# Shaping a minibinder against a sporulation-control protein

The target is a sporulation-control protein from Aliicoccus persicus, or possibly one domain of it: MYTYLQCNIPGLSLLIEGETNTIELGVPIKGIIEFNSSAQDVTINKLDISLMGVREKGRALKLDRFNVNHSVEIEPNSLLKYPFKMMVDKSKFNINMIVEFDVRINTSIGDFESSSTFVHVLREETQ

Our starting design is a 71-residue helical minibinder: YSPRLFVKKAKKTVKKLENADEQNKDFLKNQLEMFLEALEELEKKVKDKKKKKMIKEMIKEIKKVLKKANQ

The two are predicted to dock like this:
């Protein structure tokens, strides 16, 4: 498993891992979102992750999204796991883009807004 | 790949590492090591002299930052 993103706030750890460190267009990326709570109850109010295509100019494009739109409670000193599957849509991707993994998660004890870049080696590149 | 975008993102990651809490340092170091590998590969493929220089300068900066962080 490869670490896609790791972010912590007091009382809650977020770890997102995936099965691959390389993105292939049209091939799903599978992974797990893990929350690890410490000494208190935590409610996840919103869980939203996206694959973004970032360009030098212009708005970033949303290439795919995974979200959970209902509250989930995590017991103290507990681990909560969410499997996910996302894919870079061939028709939206452009050789000049960088793919980012963006996270927005709202919880009862704090919010996560973070991103990380997929630093990947595309095989042949298309040029 | 766009070398300019990779360099821009690598610079942001360097800044994040400079201000990172202990619990986030290992992740950010790993991110920089991955950027270094990608930039070294891009340097071999890029022909444009200005882009190549930009990549080389970023590689040098990342190596310096990683060396300091590993002390």
């Amino acid at each position: 498993m490869y670490t896609y993103l790791q972010c912590n706030i007091p009382g809650l750890s977020l770890l997102i891992e995936g099965e691959t460190n390389t993105i292939e267009l049209g091939v799903p990326i599978k992974g797990i979102i893990e929350f690890n709570s410490s000494a208190q109850d935590v409610t996840i109010n919103k869980l939203d992750i996206s694959l973004m295509g970032v360009r030098e100019k212009g708005r970033a494009l949303k290439l795919d999204r995974f979200n959970v739109n209902h509250s989930v409670e995590i017991e103290p000193n507990s681990l909560l796991k969410y499997p996910f599957k996302m894919m870079v849509d061939k028709s939206k991707f452009n050789i000049n883009m960088i793919v980012e993994f963006d996270v927005r998660i709202n919880t009862s004890i704090g919010d996560f807004e973070s991103s990380s870049t997929f630093v990947h080696v595309l095989r042949e590149e298309t040029q | 790949y766009s070398p300019r975008l990779f360099v821009k993102k690598a610079k942001k990651t360097v800044k994040k590492l400079e201000n990172a809490d202990e619990q986030n340092k290992d992740f950010l170091k790993n991110q920089l090591e991955m950027f270094l590998e990608a930039l070294e590969e891009l340097e071999k493929k890029v022909k444009d002299k200005k882009k190549k220089k930009m990549i080389k300068e970023m590689i040098k900066e990342i190596k310096k930052v990683l060396k300091k962080a590993n002390q």

The site spans several target strands and their neighboring loops. The binder's first helix lies against target Arg55, Glu56, Ile98 and Glu100, while its second covers target Thr3 through Gln6, Thr117 and Val119. Every structure and outcome here is a model's prediction, with no experiment behind it. Each round alters the current lead, the best design so far.

## Round 1: Ser2Tyr/Leu5Trp/Gln31Ser

Which way does Ser2Tyr/Leu5Trp/Gln31Ser move binding? Downward: predicted binding deteriorates.

In the starting binder, Ser2 hydrogen-bonds to target Glu56, Leu5 rests against target Arg55, Glu56 and Ile98, and Gln31 grazes target Ser116 and Thr117. The variant cannot be placed reliably, so crowding by the new rings is only a guess. We keep the starting design.

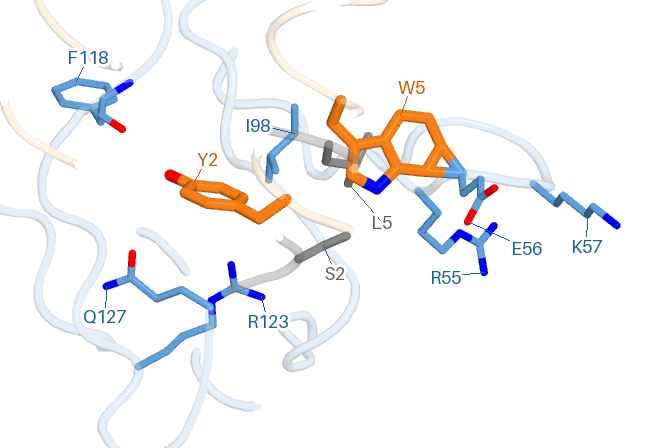
Leu5Trp and Ser2Tyr near target Arg55, Glu56 and Ile98, with old side chains gray, new ones orange and target residues blue. These views use one predicted model apiece and draw its polar contacts as dashes; the text follows the consensus of the predictions, so the two can differ.

## Round 2: Lys8Phe/Lys12Arg/Gln23Ser

Does Lys8Phe/Lys12Arg/Gln23Ser weaken binding? No, it is predicted to strengthen it, and becomes the current lead.

Neither first-helix lysine had a steady partner. Now Phe8 lies against target Val54, Arg55, Glu56 and Ile98, and Arg12 forms a salt bridge with target Glu100. In the binder's loop, Ser23 adds a backbone-to-backbone hydrogen bond with target Asn8. The binder shifts, losing hydrogen bonds at its N-terminus. The new packing and charge pairing plausibly outweigh that loss, though the changes share the credit.

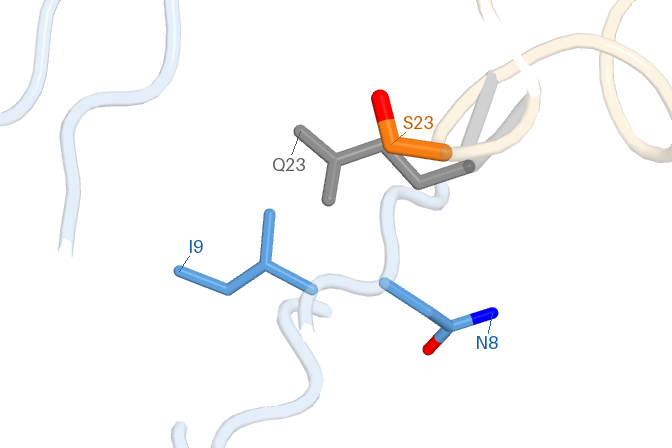
Gln23Ser beside target Asn8 and Ile9, with the old binder laid onto the new pose.

## Round 3: Phe8Glu/Ser23Pro

Does Phe8Glu/Ser23Pro hurt or help? It hurts predicted binding, so the current lead stands.

No dependable pose emerges, leaving us to infer from chemistry. Glutamate replaces a ring with a negative charge near target Glu56, and proline, lacking a backbone NH, may disturb the loop's pairing with target Asn8.

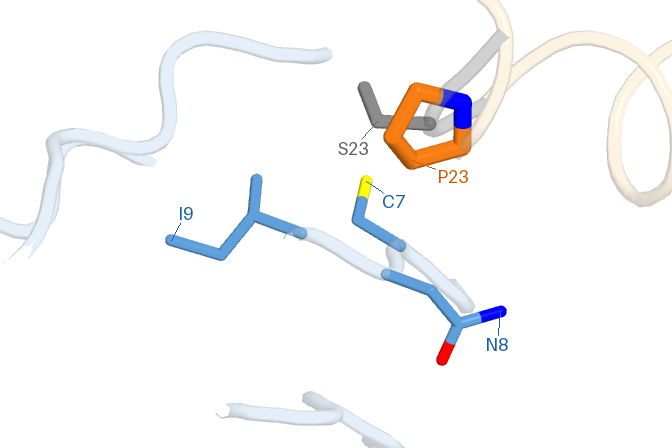
Ser23Pro near target Cys7, Asn8 and Ile9, with the variant laid onto the earlier design's pose.

## Round 4: Lys9Ala

True or false: Lys9Ala would outperform the current lead? True, it is predicted to bind better, and we carry it forward.

On the first helix, Lys9 touched target Ile98 and Thr117 and hydrogen-bonded to the backbone of target Phe118 and Val119. Alanine keeps only the Ile98 contact, and binder Leu5 now settles against that residue too. A small nonpolar side chain may suit this greasy spot better than a long charged one, even at the cost of hydrogen bonds.

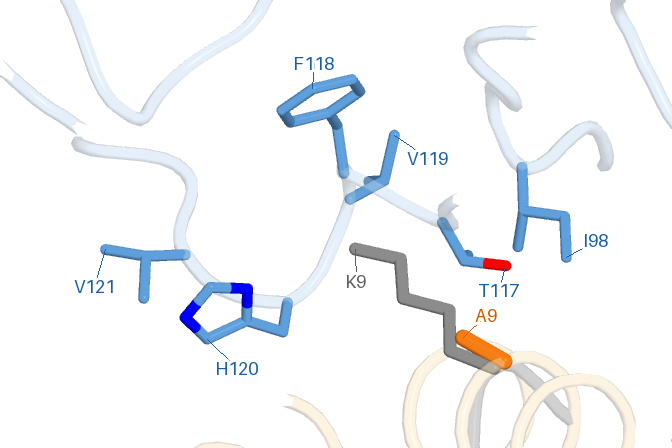
Lys9Ala beside target Ile98, Thr117, Phe118 and Val119.

## Round 5: Tyr1Leu/Phe27Asn

Would you keep Tyr1Leu/Phe27Asn or drop it? Keep it; computed binding improves.

On the second helix, Phe27 spread across target Thr3 through Gln6 and Ser116. Asn27 covers less, but hydrogen-bonds to target Ser116 and the backbone of target Gln6; an amide probably suits these exposed polar groups. Meanwhile, Leu1 gives up the tyrosine's packing against target His120 and Val121. We cannot separate the two effects.

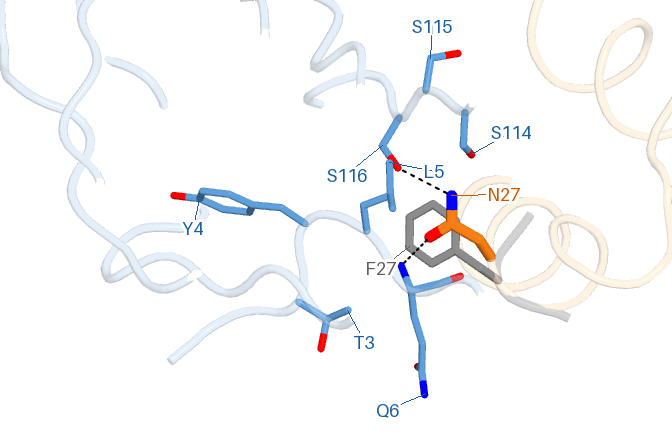
Phe27Asn among target Leu5, Gln6, Ser115 and Ser116.

## Round 6: Leu1Met/Gln31Ala

In which direction does Leu1Met/Gln31Ala take binding? Down, by prediction, and we discard it.

Binder position 1 only brushes the target with either side chain. Gln31, however, lay against target Ser116 and hydrogen-bonded to the backbone of target Thr117. Alanine does neither, and binder Asn27 also loses its bond to target Ser116, making position 31 the likelier cause.

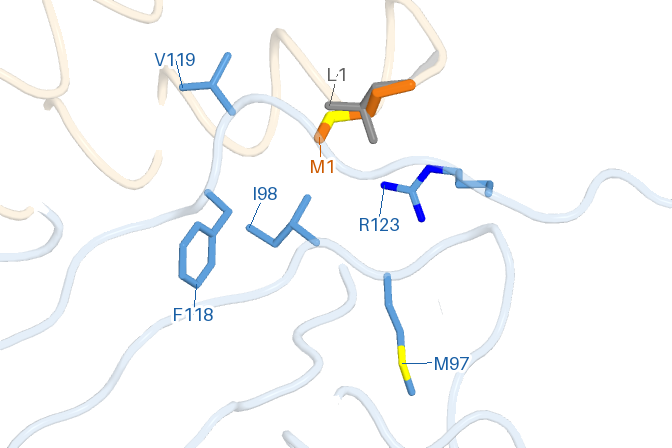
Leu1Met near target Ile98, Phe118, Val119 and Arg123.

## Round 7: Arg12His

Does Arg12His weaken binding? Yes, the predicted loss is large, and arginine stays.

Binder Arg12 leaned on target Val54 and formed a salt bridge with target Glu100. Histidine touches target Ile98 and Thr117 instead, offering Glu100 an ordinary hydrogen bond. Shorter and mostly neutral, it probably cannot replace the charge pairing.

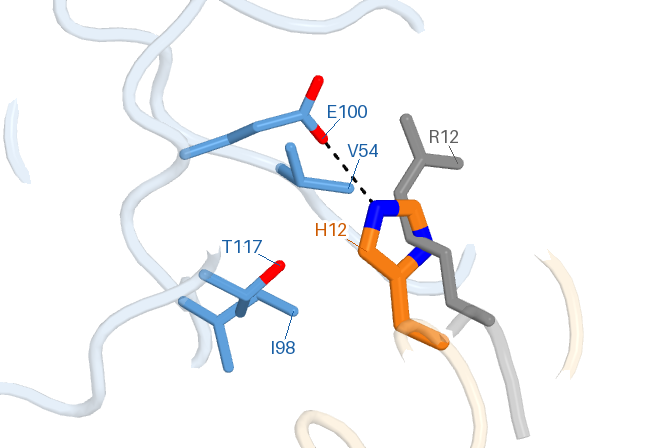
Arg12His with target Val54, Ile98, Glu100 and Thr117.

## Round 8: Leu28His/Ile55Val

Will Leu28His/Ile55Val hurt or help? It helps modelled binding, and both changes join the current lead.

Binder Leu28 skimmed target Ser115, and histidine skims target Ser114 as well. Binder position 55, on the third helix, has no lasting target contact before or after, and Arg12 loses its packing against target Glu100. These contacts do not explain the gain.

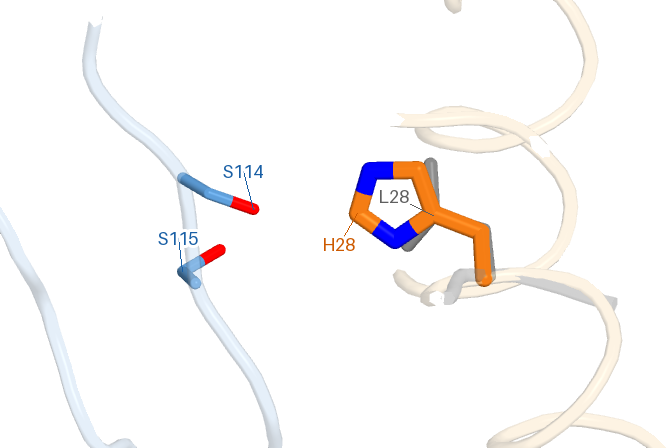
Leu28His beside target Ser114 and Ser115.

## Round 9: Leu1Ile/Thr13Val/Met58Ile

Is it true that Leu1Ile/Thr13Val/Met58Ile would outperform the current lead? It is: predicted binding improves, and this variant takes over.

Binder Ile1 and Ile58 have no steady target partners, and Val13 grazes target Thr117 just as threonine did. Binder Leu5 does gain contact with target Met97. A subtle adjustment of the helical bundle is possible, but the cause is unclear.

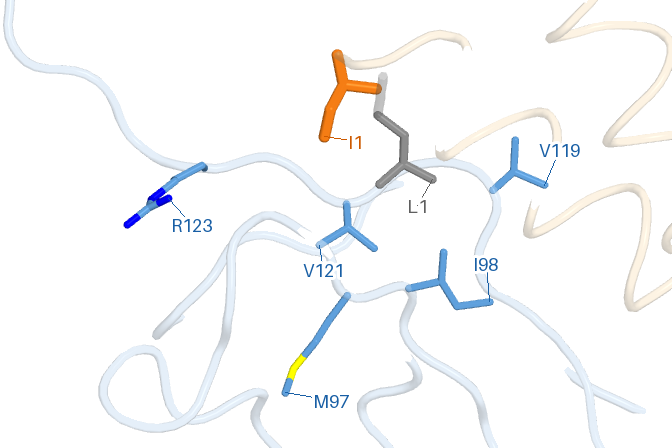
Leu1Ile with target Met97, Val119, Val121 and Arg123.

## Round 10: Phe8Glu/Ser23Arg/Ala38Asn

Should we keep or drop Phe8Glu/Ser23Arg/Ala38Asn? Drop it; predicted binding suffers badly.

Of the ring's target partners, Glu8 retains only the like-charged Glu56. Arg23 trades the backbone bond with target Asn8 for contacts with target Ile109 and Phe112, while Asn38 meets target Val119. The binder shifts, and its Asn27 loses hold of the target Gln6 backbone. Losing Phe8 is a plausible cause, though not an isolated one.

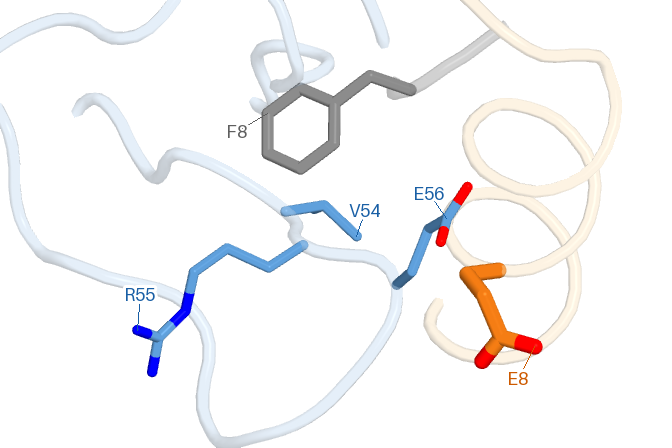
Phe8Glu near target Val54, Arg55 and Glu56, with the old binder laid onto the new pose.

## Round 11: Ile1Ala/Leu5Glu

Where does binding go with Ile1Ala/Leu5Glu? Downward in the prediction, so neither change stays.

Binder Leu5 nestled against target Asn96, Met97 and Ile98. Glutamate leaves the latter two, hydrogen-bonding to the Asn96 backbone and forming a salt bridge with target Arg123. Ala1 adds a backbone bond with target Val121. The new polar links apparently fail to repay the lost hydrophobic packing.

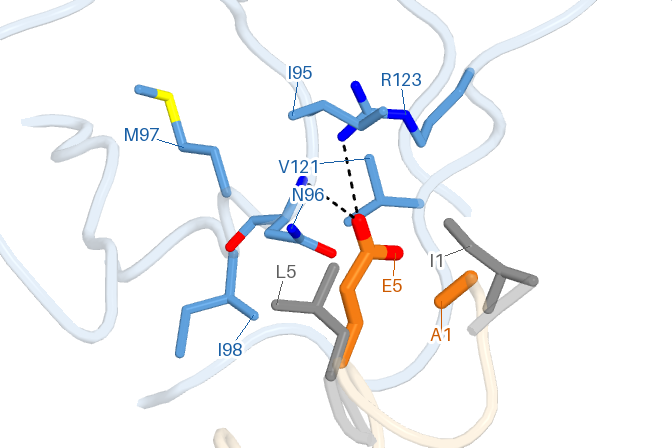
Leu5Glu and Ile1Ala near target Asn96, Met97, Ile98, Val121 and Arg123.

## Round 12: Asn27Phe/Gln31Ala/Ala38Gly

Does Asn27Phe/Gln31Ala/Ala38Gly weaken binding? Yes, it is predicted to, and the current lead holds.

Phe27 regains its broad footprint but forfeits hydrogen bonds to target Gln6, Ser115 and Ser116. Ala31 loses the bond to the target Thr117 backbone, and Gly38 loses a faint touch on target Val119 and His120. The second helix probably misses its polar anchors, and glycine may also loosen it.

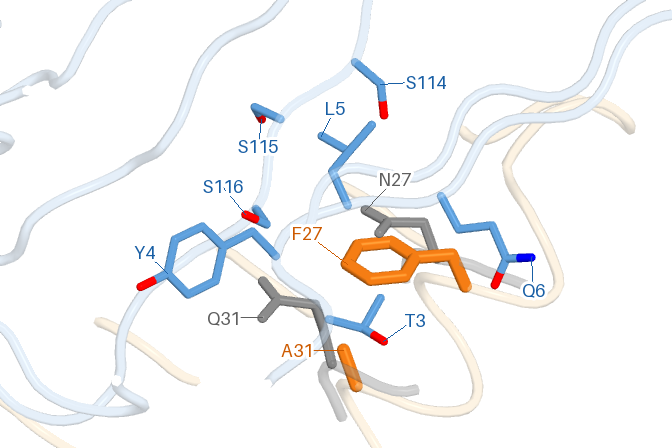
Asn27Phe and Gln31Ala with target Gln6, Ser115 and Ser116.

## Round 13: Phe6Lys/Ser23Phe/Met34Leu

Does Phe6Lys/Ser23Phe/Met34Leu hurt or help? Neither: predicted binding is about the same, and the current lead remains.

Binder position 6 exchanges packing against target Val119 for a hydrogen bond to its backbone. Phe23 gives up the bond with target Asn8 but lies across target Cys7, Ile9 and Phe112 through Ser114. Binder position 34 stays marginal. Gains and losses may simply cancel.

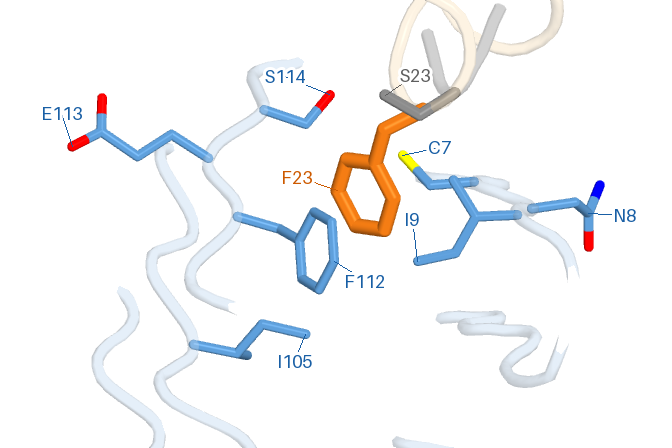
Ser23Phe among target Cys7, Asn8, Ile9 and Phe112.

## Round 14: Ala9Ser/Asn24His

True or false: Ala9Ser/Asn24His would beat the current lead? False, it is expected to underperform, and we set it aside.

Ser9 still touches target Ile98, but brings a hydroxyl to a nonpolar neighbor. His24 replaces a hydrogen bond to target Ser114 with one to the target Glu113 backbone and rests against target Cys7 and Ser114. Binder Leu5 also loses target Met97. Either change could be responsible.

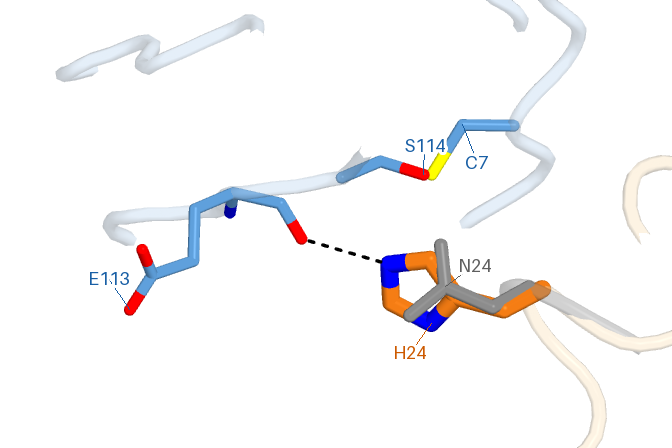
Asn24His beside target Cys7, Glu113 and Ser114.

## Round 15: Gln31Thr

Would you keep Gln31Thr or drop it? Drop it; computed binding falls sharply.

Binder Gln31 lay against target Ser116 and Thr117 and hydrogen-bonded to the latter's backbone. Threonine scarcely reaches Thr117. With just one change, we can blame this position: being polar is apparently insufficient without glutamine's reach, and threonine's branching may also suit the helix poorly.

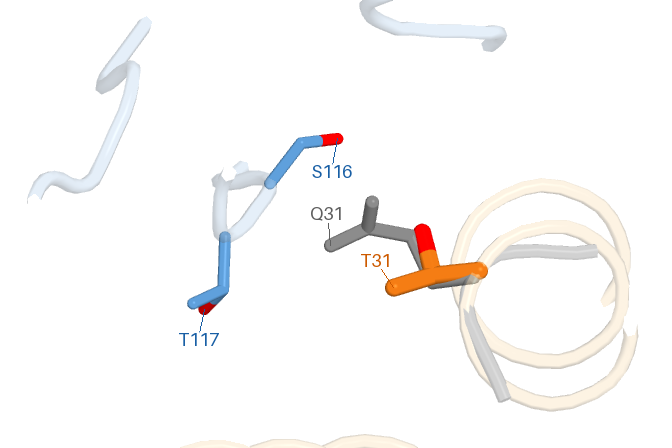
Gln31Thr opposite target Ser116 and Thr117.

## Round 16: Asn27His/Met34Gly/Phe35Tyr

Which way does Asn27His/Met34Gly/Phe35Tyr push binding? Downward: modelled binding deteriorates, and we retain the current lead.

His27 preserves asparagine's hydrogen bonds but no longer packs against target Gln6. Tyr35 swaps packing against target Thr117 for a bond to its backbone, and binder Gln31 loses packing there too. Gly34 gives up light contacts and may destabilize the helix, so we cannot single out a cause.

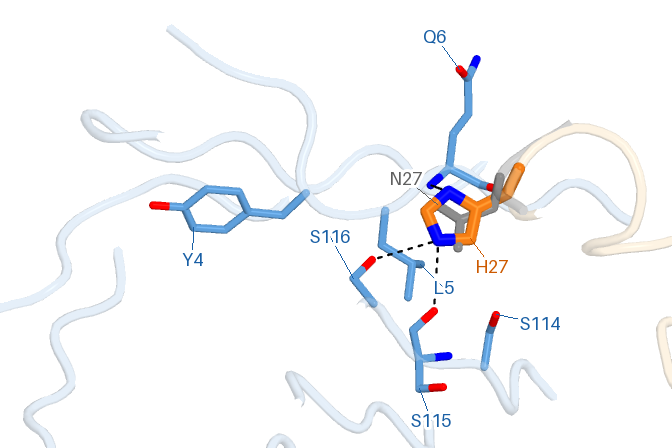
Asn27His among target Leu5, Gln6, Ser115 and Ser116.

## Round 17: Phe6Tyr/Phe8Leu/Phe35Gly

Is binding weakened by Phe6Tyr/Phe8Leu/Phe35Gly? Yes, severely in the prediction, and nothing carries forward.

Tyr6 leaves target Val119, Leu8 retains only target Glu56, and Gly35 all but abandons target Thr117 and Val119. The binder shifts, breaking its Ser23 bond to target Asn8 and its Asn27 bond to target Ser116. Stripping packing from both helices probably unseats these more distant contacts.

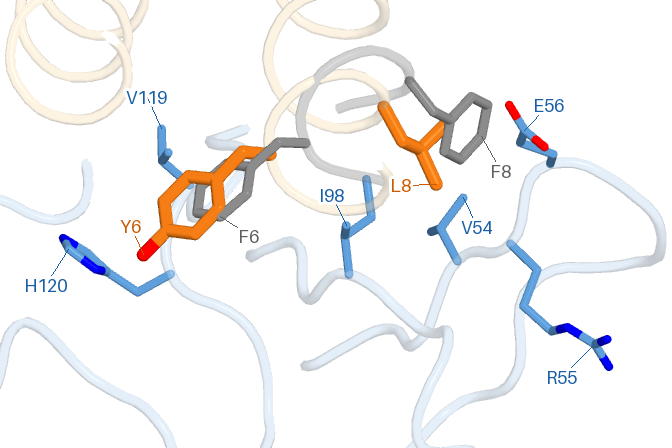
Phe8Leu and Phe6Tyr near target Val54, Glu56, Ile98 and Val119.

## Round 18: Gln31Met/Phe35Trp

Will Gln31Met/Phe35Trp hurt or help? It hurts predicted binding, leaving the current lead in place.

Met31 reaches target Ser116 but cannot make glutamine's bond to the target Thr117 backbone. Trp35 bonds to that backbone while keeping phenylalanine's packing partners, but binder Phe6 loses target Val119. The larger ring apparently does not compensate for the missing amide, and may carry its own cost.

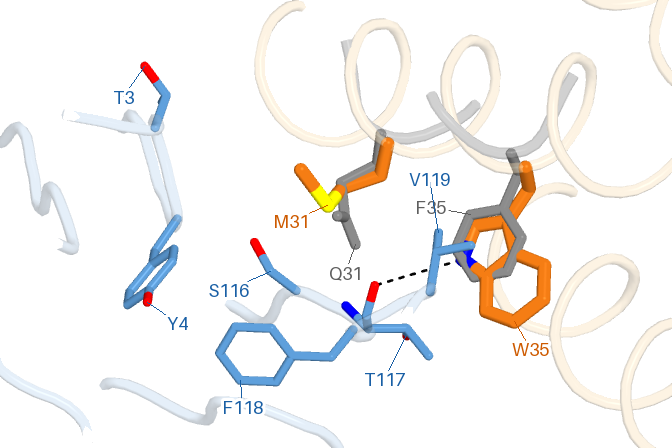
Phe35Trp and Gln31Met beside target Ser116, Thr117 and Val119.

## What does this target want from a binder?

The overall best design comes from round 9 and is predicted to bind far better than the start: ISPRLFVFAAKRVVKKLENADESNKDNHKNQLEMFLEALEELEKKVKDKKKKKMVKEIIKEIKKVLKKANQ

It carries Tyr1Ile/Lys8Phe/Lys9Ala/Lys12Arg/Thr13Val/Gln23Ser/Phe27Asn/Leu28His/Ile55Val/Met58Ile.

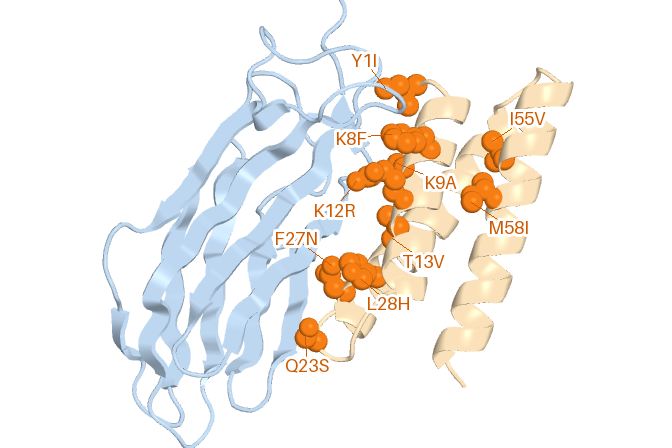
The whole final complex, with the target pale blue, the binder pale orange and side chains that differ from the start as orange spheres.

On the binder's first helix, the predictions favor nonpolar side chains around target Ile98: leucine at 5, an aromatic ring at 8 and a small alanine at 9. Positive charges flank them, with Arg12 and Lys16 pairing with target Glu100, and Arg4 with target Glu56. Binder Phe6 and Phe35 cover target Val119.

On the second helix, they favor amides that reach the target's strands: Asn24 for target Ser114, Asn27 for target Gln6, Ser115 and Ser116, and Gln31 for the target Thr117 backbone. Binder Ser23 pairs with target Asn8 through its backbone, though a variant with phenylalanine there ties.

The evidence is cleanest for binder Ala9, Arg12 and Gln31, each tested by a single change; the rest is inferred from combinations and contacts. The predictions argue against acidic residues at binder positions 5 and 8, shrinking the rings at 8 and 35, losing the charge at 12, replacing Gln31, and putting glycine in the second helix.